How can a small protein grip a surface where oily side chains lie among charged ones, spread over helix, loop and strand? It has to cover the nonpolar patches while leaving polar groups either a partner or access to water. That is the problem posed here to a 93-residue minibinder by the universal stress protein YxiE-like from Haliotis.

Target sequence: MSKVLGVAVDGSDISNAAFEYALESLYKPGDTVVVIHVAEYHISIPAVGSSEVDKLCEEMKKRDEEISALTATYTNALRQKSISGKAVRPTGGKPGEVIVKTCKEEGISHIVMGTRGLGAFQRAILGSVSQYVLNHSSIPVTIIPKKA

Starting binder: SVKEYPDTMTKSELKILEDFYEKLKKGEYKEEDYKVAKELFELVKKKAKFLTPYVKIGEEILEILHKNASLEEQNEVLEKYFKFLVDMNRKAQ

The two are predicted to dock like this:
């Protein structure tokens, strides 16, 4: 039975390892892959004059291009392997909450992610995002550690 | 097949956004359009979810303008902002 395999990514080596593991070890022909990226947006609104809004819109466009380039690395890898899928950039809360919600909305039946990278403390074995997903997921979760 | 933007507006939904942008290009923003702009922001968040962080910035801009600016100033700023939203949605097509 075909499944929808989710992978949370942020461009870090850990999340890239999770992506590679999902494709090499969990993916089966006929599956689809949903790549999830929860981007951070640090854009402030100092003033709302016409020239300030022009600059703001250019900053937002540049940020979107960066996020799109990041997600394109994963979608291009899917295309090269002839894997059906998509990238999604969900919002509306803290990253862990958004990932869990996205799994339900996209019909993801198995979520793969790294141990850290999405807001993790340096000394924690699991980042706060990974801990949240493990604690709140109603589907199987595969957590990929740093390469041994 | 691989999709880059799986949550995007339909052509008919985008036309609604484009029509409002065309109104702004003509300088025709009126007091009643504040509510229309808010409704359009909600439509974009629902149908092009990847734009939600940008739309939230636009909602804040709209509130500041509504409280502090003339209709002409609101039109000038909102024209630039809605151009950005239209451009982003066209790119996602």
């Amino acid at each position: 039975m075909s499944k929808v395999l989710g992978v949370a990514v942020d461009g870090s080596d850990i999340s890239n390892a999770a992506f590679e593991y999902a494709l090499e070890s969990l993916y089966k022909p006929g599956d689809t892959v949903v790549v999830i990226h929860v981007a951070e947006y640090h854009i402030s609104i100092p003033a709302v004059g016409s020239s300030e809004v022009d600059k703001l819109c250019e900053e937002m466009k540049k940020r979107d291009e960066e996020i799109s380039a990041l997600t394109a690395t994963y979608t291009n890898a899917l295309r090269q392997k002839s894997i059906s899928g998509k990238a999604v950039r969900p919002t509306g809360g803290k990253p862990g909450e958004v990932i869990v919600k996205t799994c339900k909305e996209e019909g993801i039946s198995h979520i793969v992610m790294g141990t850290r990278g999405l807001g993790a403390f340096q000394r924690a074995i699991l980042g706060s995002v990974s801990q949240y997903v493990l604690n709140h997921s109603s589907i199987p979760v595969t957590i990929i550690p740093k390469k041994a | 097949s691989v999709k880059e933007y799986p949550d995007t507006m339909t052509k008919s939904e985008l036309k609604i956004l484009e029509d409002f942008y065309e109104k702004l290009k003509k300088g025709e923003y009126k007091e009643e359009d504040y509510k229309v702009a808010k409704e359009l922001f909600e439509l974009v968040k629902k149908k092009a979810k990847f734009l939600t962080p940008y739309v939230k910035i636009g909602e804040e801009i709209l509130e500041i303008l509504h409280k502090n600016a003339s209709l002409e100033e609101q039109n000038e700023v909102l024209e630039k902002y809605f151009k950005f939203l239209v451009d982003m949605n066209r790119k996602a097509q």

Computation, not measurement, supplies every structure and every verdict on whether binding rises, falls or holds. Each step makes substitutions in the incumbent, the best binder so far.

Q: Binder Ile61 rests on target Val48, and binder Glu76 on target Ser50. What follows from leucine in place of Ile61 and glutamine in place of Glu76?

A: Predicted affinity decreases sharply, and no reliable binding arrangement emerges. Altered branching or lost charge could be responsible. The starting design remains the incumbent.

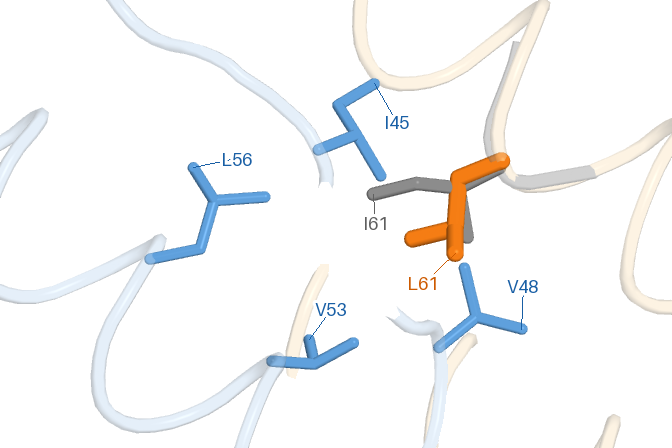
Leucine in place of Ile61, overlaid on the earlier pose near target Ile45, Val48, Val53 and Leu56, with the old side chain gray, the new orange and target residues blue. The close-ups each come from a single predicted structure, whose polar contacts are dashed; the text goes by what most predictions agree on, which may be fewer bonds.

Q: Binder Ser1 hydrogen-bonds to target Ser84 and Gly85. What about alanine in place of Ser1, with valine in place of Ile61, the neighbor of target Val48?

A: This variant is far less likely to bind, by the model, and cannot be placed with confidence. Valine may be too short for the nonpolar patch, though alanine could also contribute.

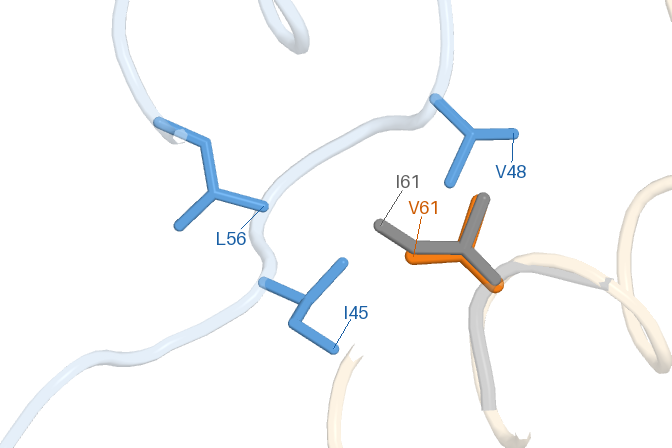
Valine in place of Ile61, overlaid on the earlier pose near target Ile45, Val48 and Leu56.

Q: Binder Lys49 has no lasting target contact, while Tyr81 covers target Cys57 and Met60. How do tryptophan in place of Lys49 and valine in place of Tyr81 fare?

A: The pair is inferior by the score. Tryptophan meets target Pro90, but valine only grazes target Val53. The added contact probably cannot repay the loss of the tyrosine ring.

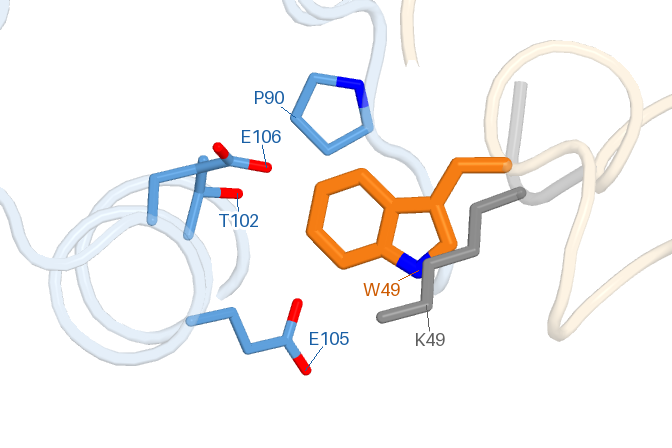
Tryptophan in place of Lys49, with target Pro90, Thr102, Glu105 and Glu106.

Q: Binder Ile57 touches target Ile43, Ile45 and Met60, and Phe84 touches target Cys57, Met60 and Lys61. What comes of leucine in place of Ile57 and isoleucine in place of Phe84?

A: The step is expected to reduce affinity greatly, and yields no dependable pose. Both positions stay hydrophobic, which suggests that shape matters around target Met60.

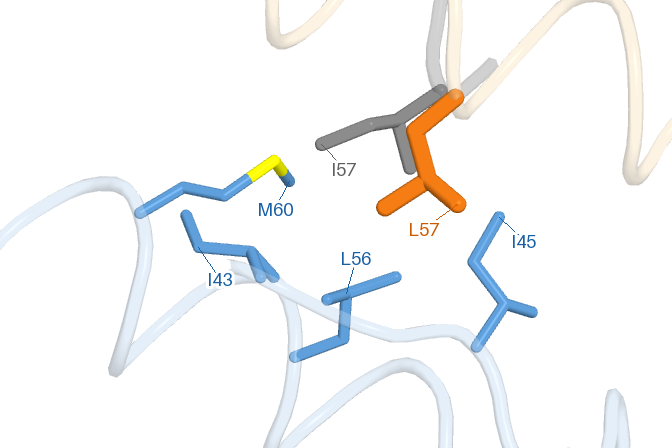
Leucine in place of Ile57, overlaid on the earlier pose near target Ile43, Ile45, Leu56 and Met60.

Q: Binder Tyr5 hydrogen-bonds to target Ser68, while Lys80 touches target Ser50 and forms a salt bridge with target Asp54. What happens with lysine in place of Tyr5 and glutamate in place of Lys80?

A: Predicted affinity decreases steeply, leaving the binder's position uncertain. Glutamate may repel target Asp54, and lysine may be a poor stand-in for tyrosine.

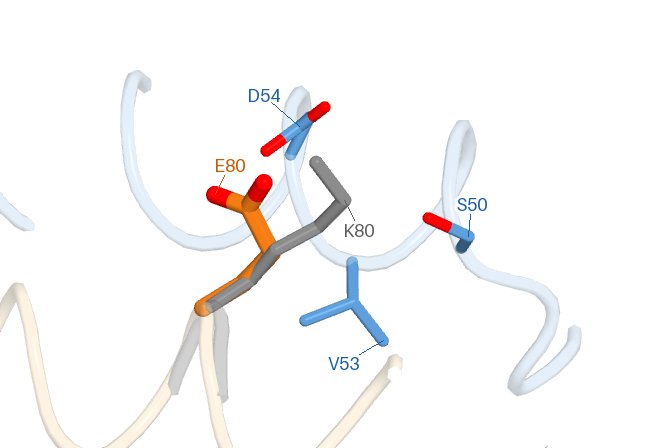
Glutamate in place of Lys80, overlaid on the earlier pose near target Ser50, Val53 and Asp54.

Q: What results from isoleucine in place of Lys49, which lacks a steady partner, and tyrosine in place of Glu76, which touches target Ser50?

A: By the model, binding is less likely. Isoleucine finds no partner either, and tyrosine keeps the serine contact. Binder Ile61 and Val77 lose target Val48 and Gly49 respectively, so the fit along that loop may loosen.

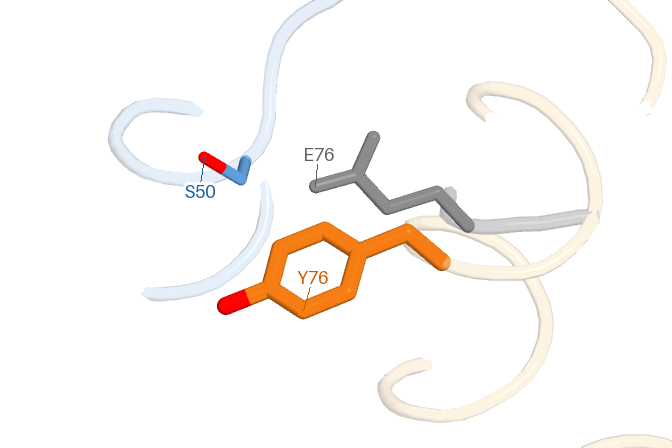
Tyrosine in place of Glu76, with target Ser50.

Q: Binder Glu60 lies against target Ile45, and Glu76 against target Ser50. How does the design respond to phenylalanine in place of Glu60 and arginine in place of Glu76?

A: It is far inferior by the score, with no trustworthy pose. Added bulk or the shift toward positive charge might explain this.

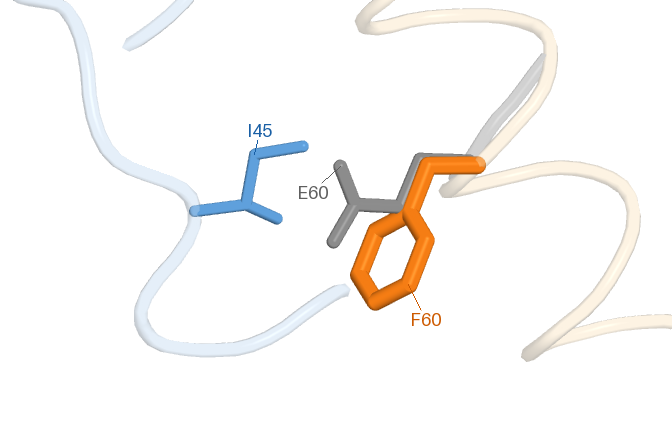
Phenylalanine in place of Glu60, overlaid on the earlier pose near target Ile45.

Q: Binder Tyr5 bonds to target Ser68, and Phe50 leans on target Arg89. What do phenylalanine in place of Tyr5 and alanine in place of Phe50 do?

A: They are expected to reduce affinity severely, and the complex is poorly defined. One removes a hydrogen-bonding hydroxyl, the other a ring suited to lying against arginine, and either loss could matter.

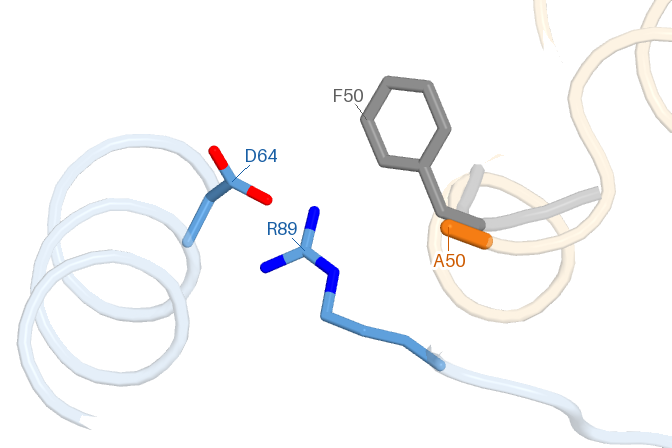
Alanine in place of Phe50, overlaid on the earlier pose near target Asp64 and Arg89.

Q: Binder Pro6 contacts target Lys86, and Glu60 contacts target Ile45. What follows from serine in place of Pro6 and valine in place of Glu60?

A: Binding becomes much less likely, by the model. The binder sits differently, with serine lacking a steady contact and valine against target Cys57, Met60 and Lys61. Losing proline's rigidity may help unsettle the original arrangement.

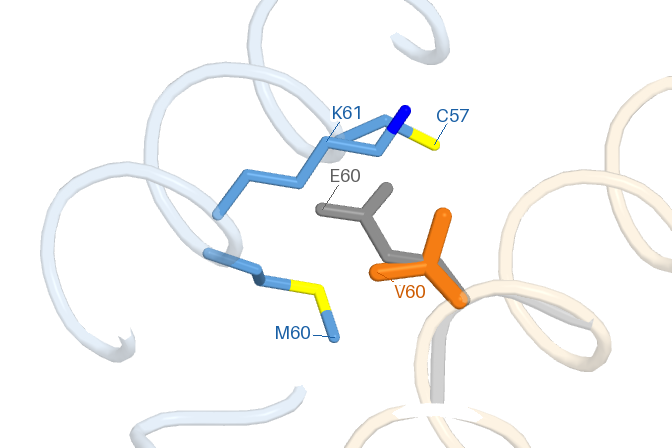
Valine in place of Glu60, with the old binder overlaid on the new pose near target Cys57, Met60 and Lys61.

Q: What about histidine in place of Glu76, beside target Ser50, and lysine in place of Tyr81, over target Cys57 and Met60?

A: A large decrease in predicted affinity follows, with no convincing placement. One plausible cost is bringing a charge onto a nonpolar, sulfur-containing patch.

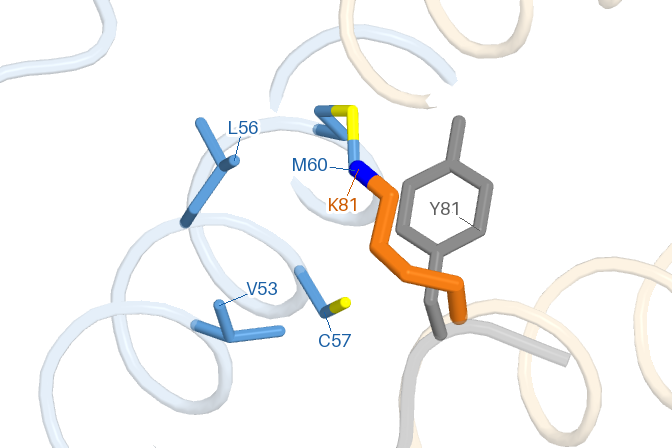
Lysine in place of Tyr81, overlaid on the earlier pose near target Val53, Leu56, Cys57 and Met60.

Q: Binder Tyr5 reaches target Ser68, and Phe84 spans target Cys57, Met60 and Lys61. How do glutamate in place of Tyr5 and isoleucine in place of Phe84 fare?

A: The variant is far inferior by the score, and its pose is unresolved. This isoleucine has now appeared in two poor pairs, which suggests, without proving, that the flat ring fits better.

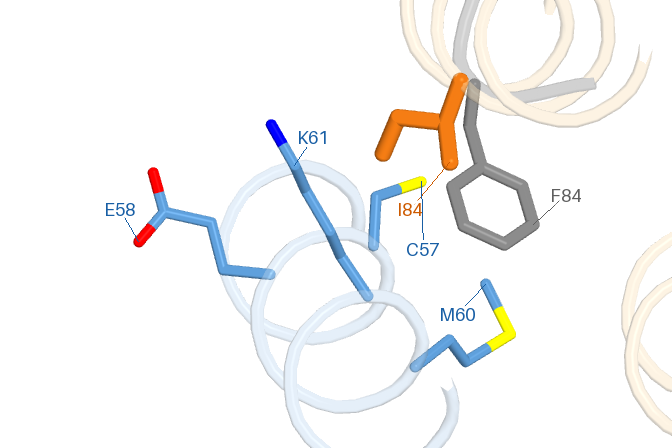
Isoleucine in place of Phe84, overlaid on the earlier pose near target Cys57, Glu58, Met60 and Lys61.

Q: Binder Glu76 and Lys80 both touch target Ser50, and the lysine pairs with target Asp54. What comes of aspartate in place of Glu76 and methionine in place of Lys80?

A: Predicted affinity decreases greatly, and no firm pose is found. The acid's shorter reach or the missing positive charge may be the cause.

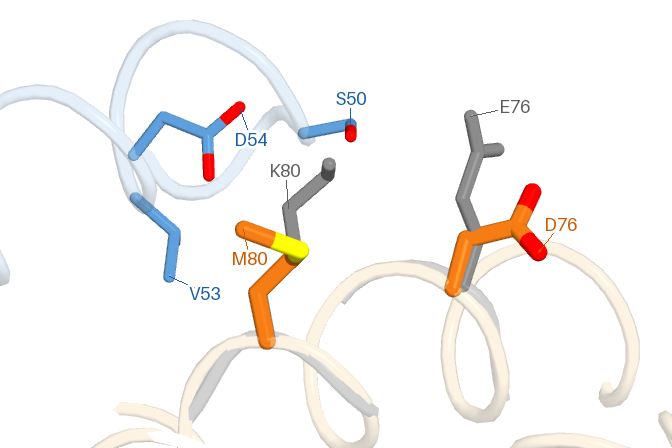
Methionine in place of Lys80 and aspartate in place of Glu76, overlaid on the earlier pose near target Ser50, Val53 and Asp54.

Q: Binder Ile57 nestles among target Ile43, Ile45 and Met60, while Lys80 bridges to target Asp54. What happens with tryptophan in place of Ile57 and tyrosine in place of Lys80?

A: The design is much less likely to bind, by the model, and has no credible placement. The large rings may crowd the interface. The starting design is still the incumbent.

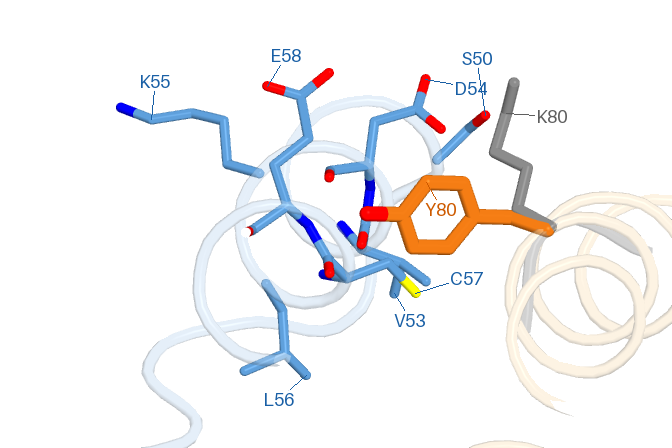
Tyrosine in place of Lys80, overlaid on the earlier pose near target Ser50, Val53, Asp54 and Cys57.

Q: Binder Ser1 bonds to target Ser84 and Gly85, while Tyr54 touches target Tyr41 and Met60 and hydrogen-bonds to target Asp64. What results from asparagine in place of Ser1 and isoleucine in place of Tyr54?

A: The pair is expected to enhance affinity, and both substitutions enter the incumbent. Asparagine keeps only the backbone bond to target Gly85. Isoleucine retains target Tyr41 and Met60 but loses Asp64, and binder Ile57 gains target Leu56. Better nonpolar packing might offset the lost hydrogen bonds, but the contacts offer no clear explanation.

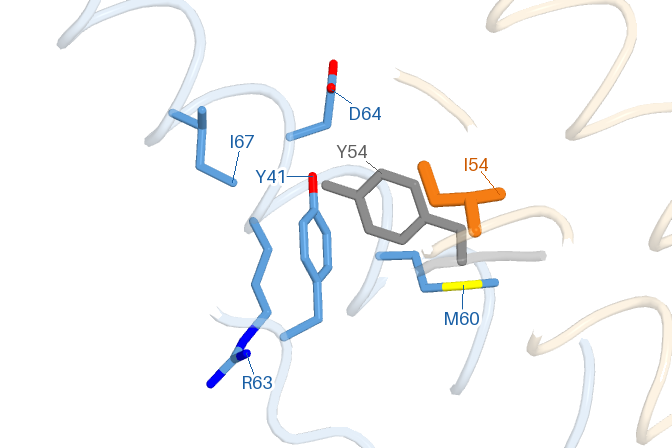
Isoleucine in place of Tyr54, with target Tyr41, Met60, Arg63, Asp64 and Ile67.

Q: In this incumbent, Glu63 has no stable partner and Tyr81 touches target Met60. What do aspartate in place of Glu63 and phenylalanine in place of Tyr81 do?

A: Predicted affinity decreases. The ring now meets target Val53 instead, binder Ile61 loses target Ile45 and Val48, and binder Glu76 loses target Ser50. The tyrosine hydroxyl may help position these helices, although the aspartate could also disturb them.

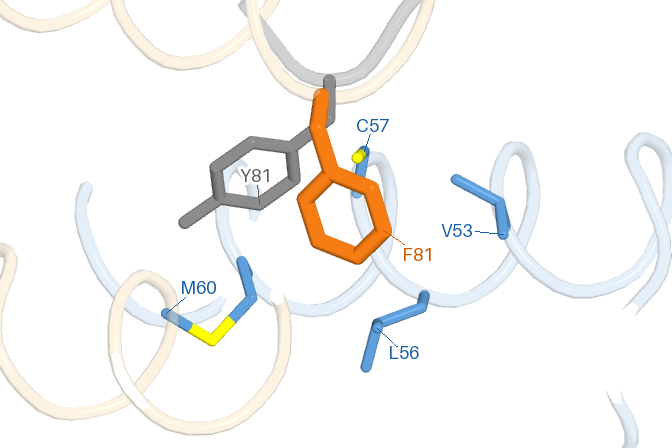
Phenylalanine in place of Tyr81, with target Val53, Leu56, Cys57 and Met60.

Q: Binder Phe50 rests on target Arg89, and Phe84 on target Cys57, Met60 and Lys61. What about histidine in place of Phe50 and lysine in place of Phe84?

A: The result is far inferior by the score and lacks a reliable pose, so the incumbent stands. Both substitutions give up hydrophobic surface, and the new lysine may also repel target Lys61.

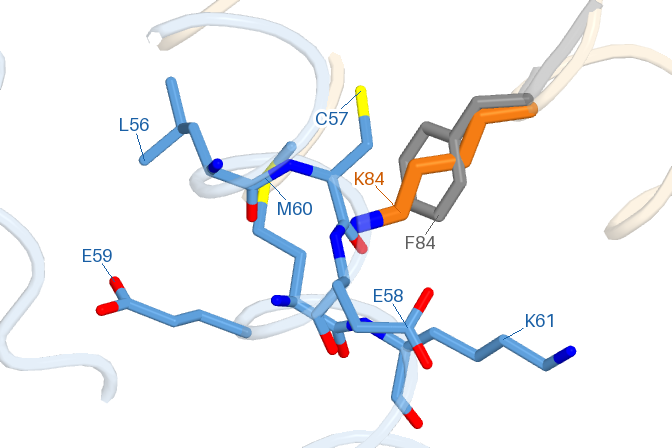
Lysine in place of Phe84, overlaid on the earlier pose near target Cys57, Met60 and Lys61.

Q: Binder Ile54 touches target Tyr41 and Met60, while binder Asn89 has no steady target contact. What follows from tyrosine in place of Ile54 and isoleucine in place of Asn89?

A: Predicted affinity increases, and both substitutions are kept. Tyrosine holds both contacts and restores the hydrogen bond to target Asp64, while binder Lys80 loses target Ser50 and its salt bridge to target Asp54. The new isoleucine makes no lasting target contact. The gain may reflect the restored bond, an effect within the binder's own fold, or both.

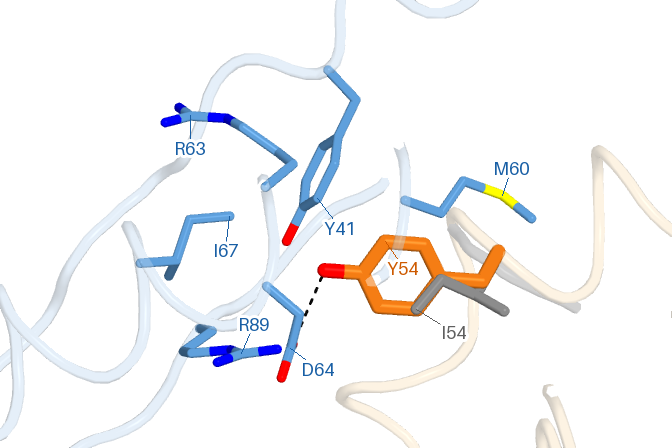
Tyrosine in place of Ile54, with target Tyr41, Met60, Arg63, Asp64, Ile67 and Arg89.

This incumbent is the best design overall: NVKEYPDTMTKSELKILEDFYEKLKKGEYKEEDYKVAKELFELVKKKAKFLTPYVKIGEEILEILHKNASLEEQNEVLEKYFKFLVDMIRKAQ

It is far superior to the start by the score, and its interface is predicted with confidence. Yet it differs only by asparagine in place of Ser1 and isoleucine in place of Asn89. Neither is tested alone, and their contacts do not explain the improvement.

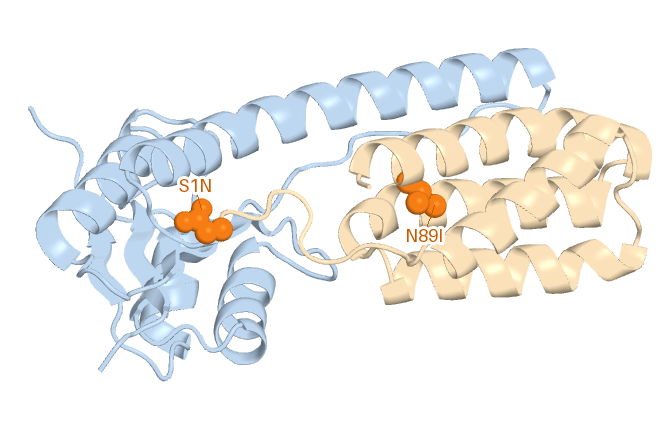
The whole final complex, with the target pale blue, the binder pale orange and side chains that differ from the start as orange spheres.

Because substitutions come in pairs, preferences at single positions are inferences. The predictions favor a binder whose N-terminal residues 1 and 3 pair their backbone with target Gly85 and Ala87. Nearby, binder Val2 covers target Thr75, Leu78 and Arg79, Tyr5 offers a hydrogen bond to target Ser68, and Pro6 rests on target Lys86.

On the binder's helices, they favor closely fitted hydrophobic side chains: isoleucines at 57 and 61 for the patch around target Ile45 and Val48, aromatic Tyr81 and Phe84 around target Met60, and Phe50 against target Arg89. Position 54 accepts isoleucine or tyrosine against target Tyr41 and Met60, with tyrosine joining binder Lys91 in engaging target Asp64. The best design also keeps Glu60, Glu76 and Lys80, although the Lys80 salt bridge appears dispensable, and carries Asn1 with Ile89.

The predictions argue against shrinking or charging the binder's interface aromatics, reshaping Ile57 or Ile61, and reversing the charges at 76 and 80. Even chemically similar replacements deserve caution on this surface.